Single substitutions in a minibinder against a pyridoxamine 5'-phosphate oxidase family protein

The target was a pyridoxamine 5'-phosphate oxidase family protein.

Target sequence: MSRPARSPSDRSPSRSRPRRRSSAGASWVARVRVRLIEEGDSMDPKDLGTTAKEIIDANLYMVLGTADEKGLPWATPVYFAVSDDYREFFWVSSPEATHSRNIAARPQIGIVIFNSQVPIGTGQGVYMPAVAEEVADAGLEQALAIYSQRSLAHGGTVFTEEEVRDADPLHMYRATASGHSMLAKDGLPDHRIVVDLGG

Starting binder sequence: MTPIEQFFVLAEEFEATDSEEEKAEIEEEIVSIFADDVPPSNPGMTRADVRAYVKAALKGFELGGLEDADAALREVLGQ

Computed backbone of the complex, before any changes:
């Protein structure tokens, strides 16, 4: 029973509270378009699937939940591209970054993508258990085709194979999602609904 | 400022300009820091290797991957 996001966070504060000026909040997200999900806030699981795709398509960054060998958690955002069937997620990172070392030690990760700048009470996210790995040199051509297509569509940078080979400082990574779920907004106690994004 | 702090100042300048000539000058300034002012910890690392790391760090910075940029530069410094 999700209501469309008709009350953006930019609503005027009460008359007794002045609006806080954010010195940089809007400027470094100027190339990101936050899409309001008005008609997709429905109880119907088919509508939730459409909403999930819209959330994934509208956001440039996803949050990776990783853990080291001892289970110490780490969360970090990465700029990503996604395959047409929404099952494979690609990003470029240093293999020496904490999340990369965690993935090498423990490839099972969690992914969440969500619209953070929406009215309170209207938030939605897509939750994805996944297995992450480095993309070997032999797989780079396919991975880069997906990455470049989405990165160019969003005004981001592209990489050549010569920039992300195993010998280079940055490597291509892939996470394969085993499923997609969203928080149900049907008035029942908090639970997740698995959604079918198709392909 | 530490070399990594100098990188982040220069990377902001790099992203702020549309001039390819200015970008090249800033990149070379960063390379000079990590190749000349603070020699790489690995004696086999050439100036070309340092430049590859600097270019990777600048791309990581552009993508908002500050941890990735930091990690790449710390490899040059041996940290």

All structures, and each substitution's effect on binding, were computed rather than measured.

The first candidate carried K59A, in helix 3 of the binder. In the starting design, K59 formed a salt bridge with target E163, hydrogen-bonded to the backbone of target V158 and lay against target F159. The substitution was predicted to be strongly deleterious, and the starting design remained the incumbent, the best design so far. The variant could not be placed reliably on the target. Alanine has neither the charge nor the reach of lysine, so the loss probably reflected the removal of polar and nonpolar contacts together.

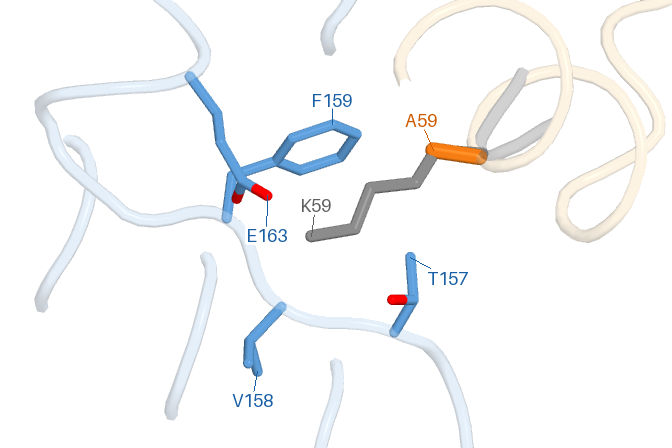
K59A overlaid on the starting pose near target T157, V158, F159 and E163, with the old side chain in gray, the new one in orange and target residues in blue. Only one of the repeated predictions is pictured each time, with dashes for its possible hydrogen bonds; the text goes by what most predictions agree on, which may be fewer bonds.

L63S lay one turn further along helix 3. The leucine side chain rested against target Y79, T157 and F159, while its backbone hydrogen-bonded to target Y61. Serine here was predicted to be highly deleterious and was not kept. No dependable model of the complex emerged. Serine could in principle make the same backbone bond, which suggested that the damage came from putting a small polar group where aromatic rings had been covered by a hydrophobic one.

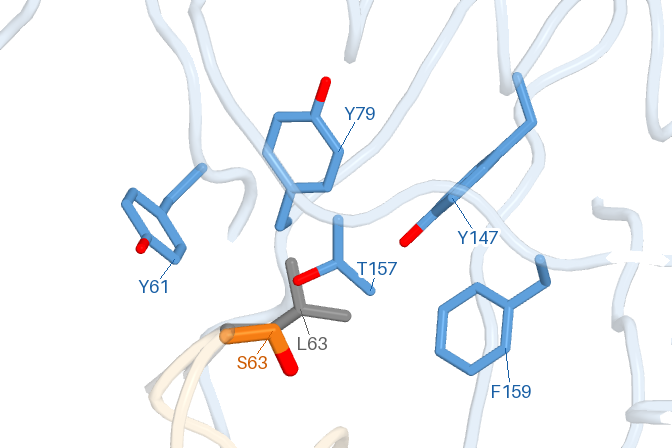
Binder substitution L63S among target Y61, Y79, Y147, T157 and F159.

The next candidate, E62L, replaced a helix 3 glutamate that only grazed target T157. It was predicted to be beneficial and became the incumbent. Leucine made the same marginal contact with T157, so the interface did not explain the gain. Leucine's good helix propensity or the removal of a negative charge might have contributed.

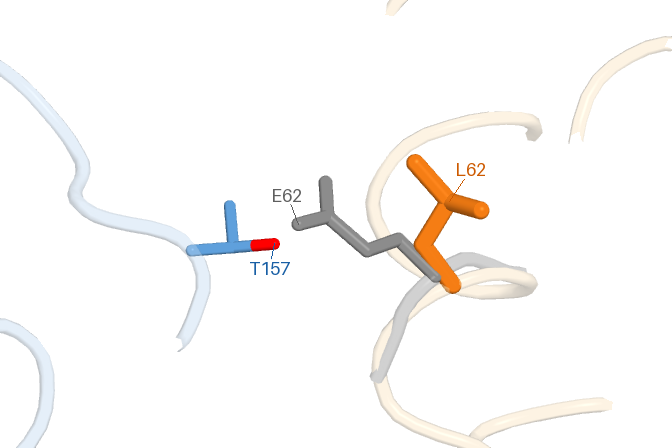
Binder substitution E62L beside target T157.

A56F was made on the design carrying L62. The methyl group of A56, in helix 3, sat against the target loop residues P169 and L170. The prediction was strongly deleterious, and alanine stayed. With phenylalanine, the binder had no well-defined position on the target. The helix probably approached this loop too closely to leave room for an aromatic ring.

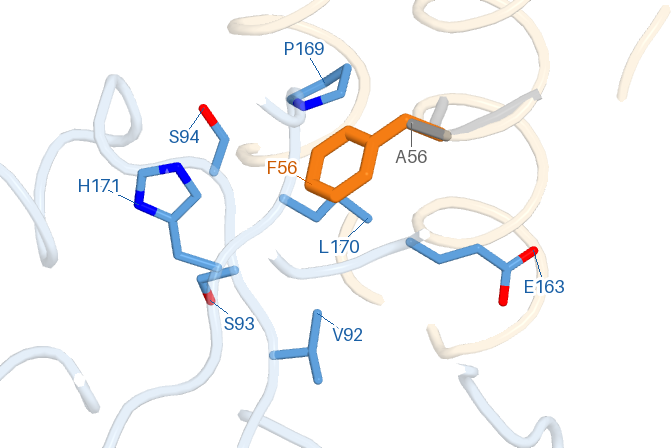
A56F superimposed on the incumbent's pose, with target residues including V92, E163, P169 and L170.

In helix 4, E75V changed a glutamate that touched target E96, an arrangement that held like charges close together. This substitution was predicted to be beneficial, and the incumbent now carried E62L+E75V. Valine preserved the contact with E96. Elsewhere, binder E67 gained a contact with target W74, and binder K59 gained close packing against target E163. Relief of charge repulsion was the likeliest reason, perhaps helped by a small adjustment in how the helices sat.

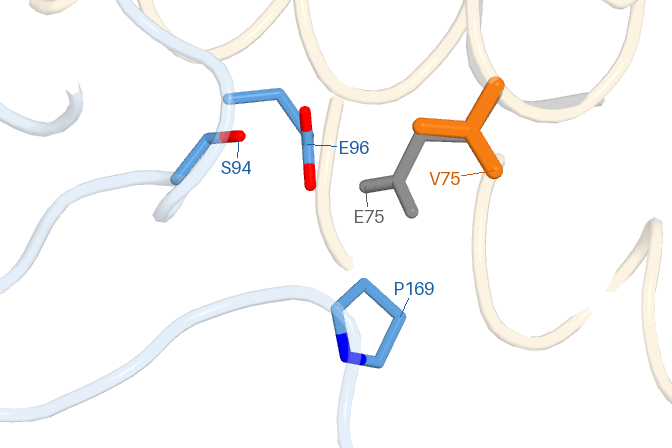
Binder substitution E75V with target S94, E96 and P169.

D68I altered another acidic residue of helix 4. The aspartate lay against target S93 and hydrogen-bonded both to that residue and to the backbone of target S94. Isoleucine was predicted to be severely deleterious, leaving the incumbent unchanged. Its contacts could not be assigned because the modelled complex was too uncertain. A hydrocarbon side chain cannot accept hydrogen bonds, and it may have covered polar groups on the target while leaving them without partners.

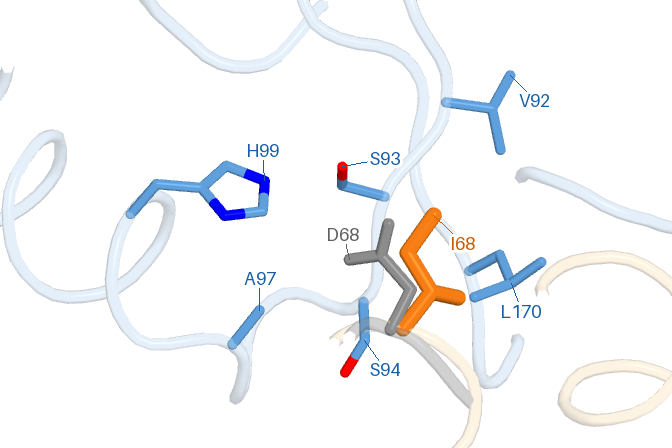
D68I overlaid on the incumbent's pose near target V92, S93, S94, A97 and H99.

E67R reversed the charge at the neighboring binder position. In the incumbent, E67 leaned on W74, in a strand of the target, and formed a hydrogen bond with it. The reversal was predicted to be strongly deleterious, and glutamate was retained. No credible binding arrangement was found for the variant. Arginine is longer and donates hydrogen bonds where glutamate accepts them, so it was probably a poor match in both size and chemistry.

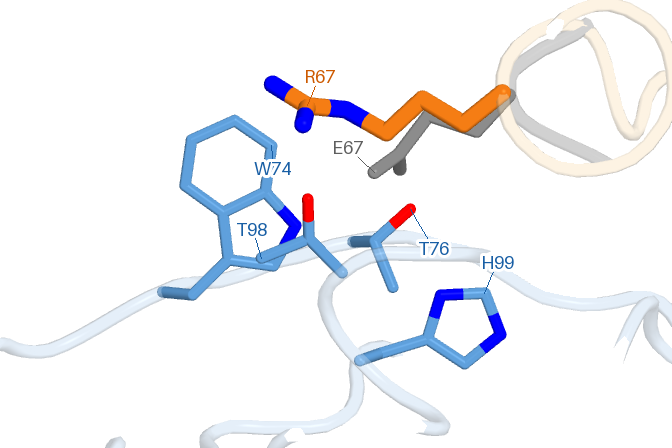
E67R placed on the incumbent's pose beside target W74, T76, T98 and H99.

The same exchange was then made in helix 1 as E15R, at a glutamate that had only a glancing contact with target S2. It was predicted to be neutral and was not carried forward. The arginine found no persistent partner on the target, consistent with a peripheral position where the sign of the charge mattered little.

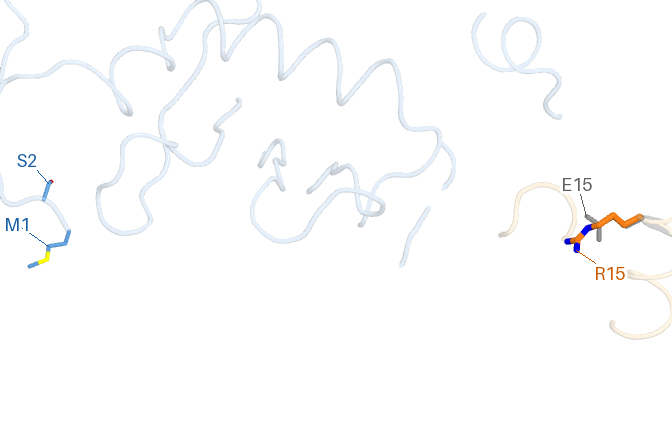
Binder substitution E15R near target M1 and S2.

D68N put an amide in place of the carboxylate that hydrogen-bonded to target S93 and the backbone of target S94. A strongly deleterious effect was predicted, and D68 stayed in the incumbent. As with isoleucine, the binder could not be positioned with any certainty. Asparagine is polar and nearly the size of aspartate, so those properties alone appeared insufficient. Both results pointed to a need for the carboxylate itself, either for its charge or for its ability to accept hydrogen bonds through each oxygen.

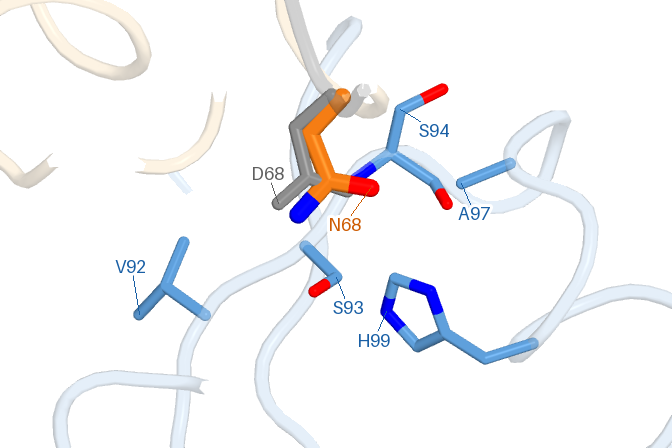
D68N superimposed on the incumbent's pose with target V92, S93, S94, A97 and H99.

E15F introduced an aromatic ring at the helix 1 position where glutamate brushed target S2. The candidate was predicted to be highly deleterious and was set aside. It gave no trustworthy complex, a result that the faint original contact did not explain. Since arginine had been tolerated, loss of the negative charge was an unlikely cause. A large hydrophobic group might instead have disturbed a part of the binder better suited to polar residues.

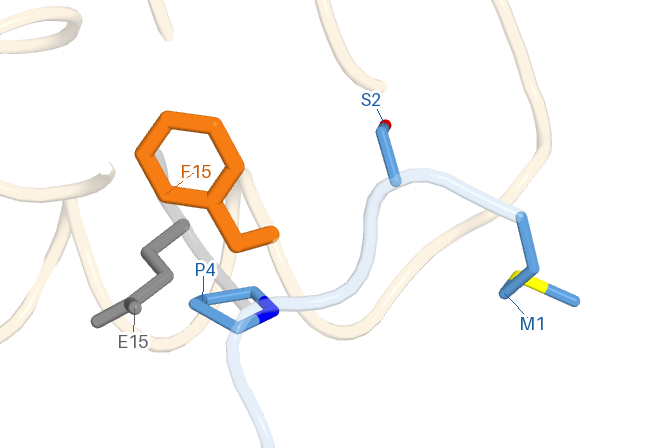
Binder substitution E15F near target M1, S2 and P4.

G60M added a side chain in helix 3, where glycine had scarcely reached target L170. It was predicted to be strongly beneficial, making G60M+E62L+E75V the incumbent. Methionine settled against target V92 and L170, while binder K59 lost its close packing against target E163. The flexible, nonpolar side chain probably filled a hydrophobic space that glycine had left empty. Replacing glycine may also have steadied the helix, and this candidate could not separate the two effects.

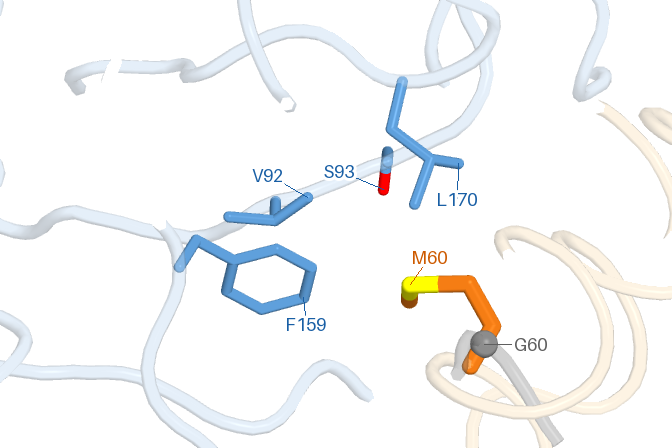
Binder substitution G60M with target V92, S93, F159 and L170.

L62E restored the starting residue at a binder position where leucine still made only slight contact with target T157. The reversion was predicted to be neutral, so the incumbent kept L62. Glutamate now lay more firmly against T157. The earlier advantage of leucine was thus no longer evident once M60 and V75 were present. The preference at this position seemed to depend on the rest of the design, perhaps mattering less when the helix was better anchored.

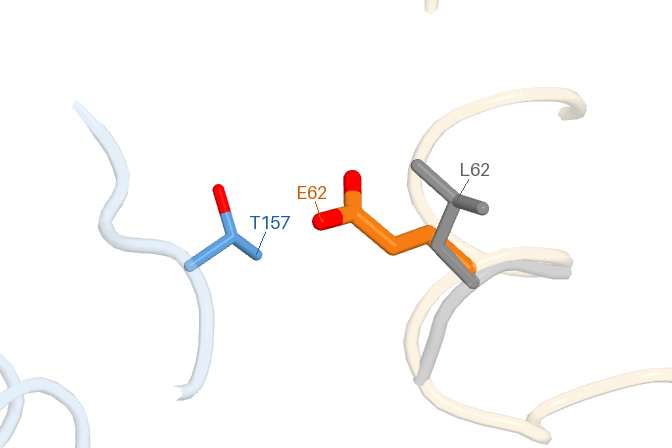
Binder substitution L62E beside target T157.

L63I exchanged leucine for its isomer at the binder position that contacted target Y79, T157 and F159 and made a backbone hydrogen bond to target Y61. The prediction was neutral, and leucine remained. Isoleucine kept the backbone bond and the contacts with Y79 and F159, but not the one with T157. Taken with the serine result, this suggested that hydrophobic bulk against the aromatic residues mattered more than the exact branching of the side chain.

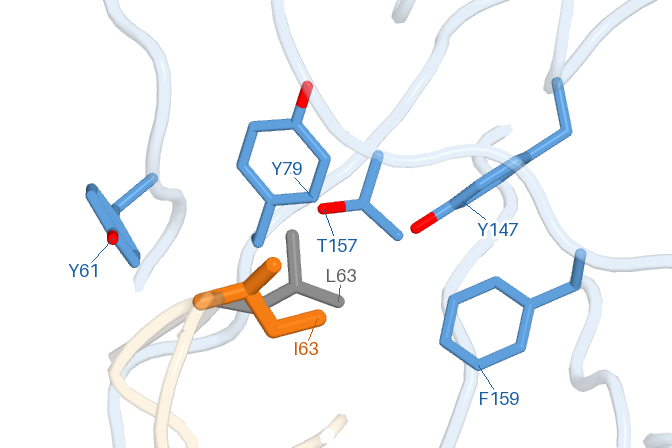
Binder substitution L63I among target Y61, Y79, Y147, T157 and F159.

L66V shortened a helix 4 side chain that rested on M1, at the target's amino terminus. Valine was predicted to be neutral and was not adopted. It made no lasting contact with the target. Chain ends are often mobile, and the contact with M1 probably contributed little.

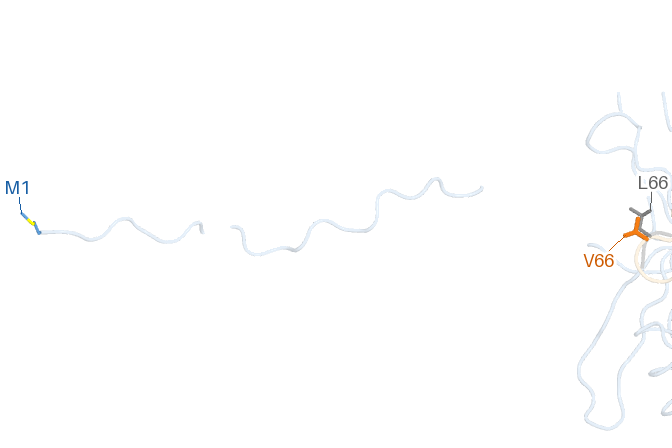
Binder substitution L66V near target M1.

A56T modestly enlarged the helix 3 alanine that lay against target P169 and L170. This was predicted to be severely deleterious, and the incumbent stood. The variant yielded no reliable bound structure. Threonine is much smaller than phenylalanine, but it branches close to the backbone, adds a hydroxyl group and suits helices less well than alanine. The simplest reading of both substitutions was that the space beside the target loop held little more than a methyl group.

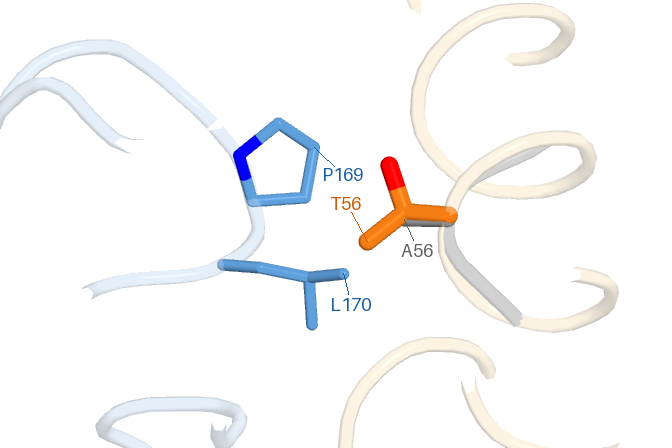
A56T overlaid on the incumbent's pose next to target P169 and L170.

L66F placed an aromatic side chain at the helix 4 position where leucine touched target M1. Its effect was predicted to be neutral, and L66 was kept. Like valine, phenylalanine had no consistent contact with the target. A smaller and a larger residue had each given up M1 at no evident cost, which supported a minor role for this position at the interface.

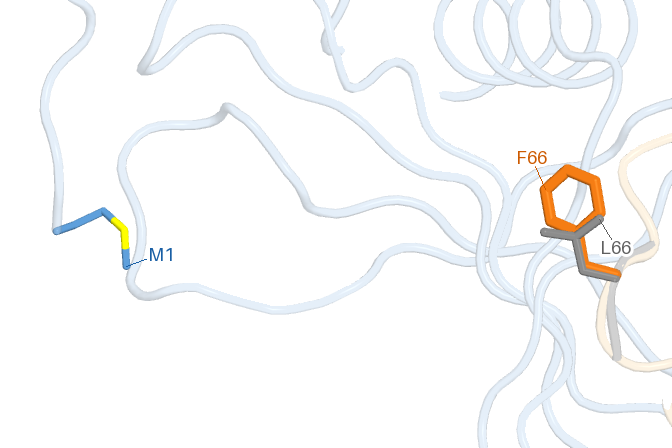
Binder substitution L66F near target M1.

The best design overall carried G60M+E62L+E75V. Together these substitutions were predicted to be strongly beneficial relative to the starting design, and the interface was modelled with confidence.

Final binder sequence: MTPIEQFFVLAEEFEATDSEEEKAEIEEEIVSIFADDVPPSNPGMTRADVRAYVKAALKMFLLGGLEDADAALRVVLGQ

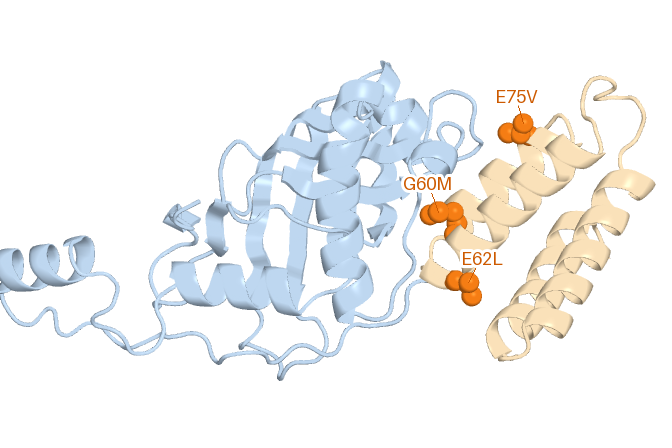
The whole final complex, with the target in pale blue, the binder in pale orange and the substituted binder side chains M60, L62 and V75 as orange spheres.

The predictions favored a binder that engaged this target through helices 3 and 4. On helix 3, they favored nonpolar side chains sized to the available space: alanine at 56 against target P169 and L170, methionine at 60 reaching target V92 and L170, and leucine or isoleucine at 63 against target Y79 and F159. Lysine at 59 complemented these with a salt bridge to target E163 and a hydrogen bond to the backbone of target V158.

On helix 4, the preference for acidic residues was local. Glutamate was favored at 67, where in the final model it hydrogen-bonded to target W74, T76 and the backbone of T98, and aspartate at 68, where it bonded to target S93 and the backbone of S94. At 75, beside target E96, uncharged valine was preferred to glutamate. Binder Y53 also touched target P169, and binder A71 touched target E96 and A97, but neither was varied. Binder position 66 accepted each nonpolar residue tried, and 62 accepted leucine or glutamate once M60 and V75 were in place.

The predictions argued against enlarging binder residue 56, cutting back the side chain at 59, leaving glycine at 60 or making 63 small and polar. They also disfavored reversing the charge at 67, replacing the carboxylate at 68 even with its amide, and placing phenylalanine at 15, although that position lay at the fringe of the interface.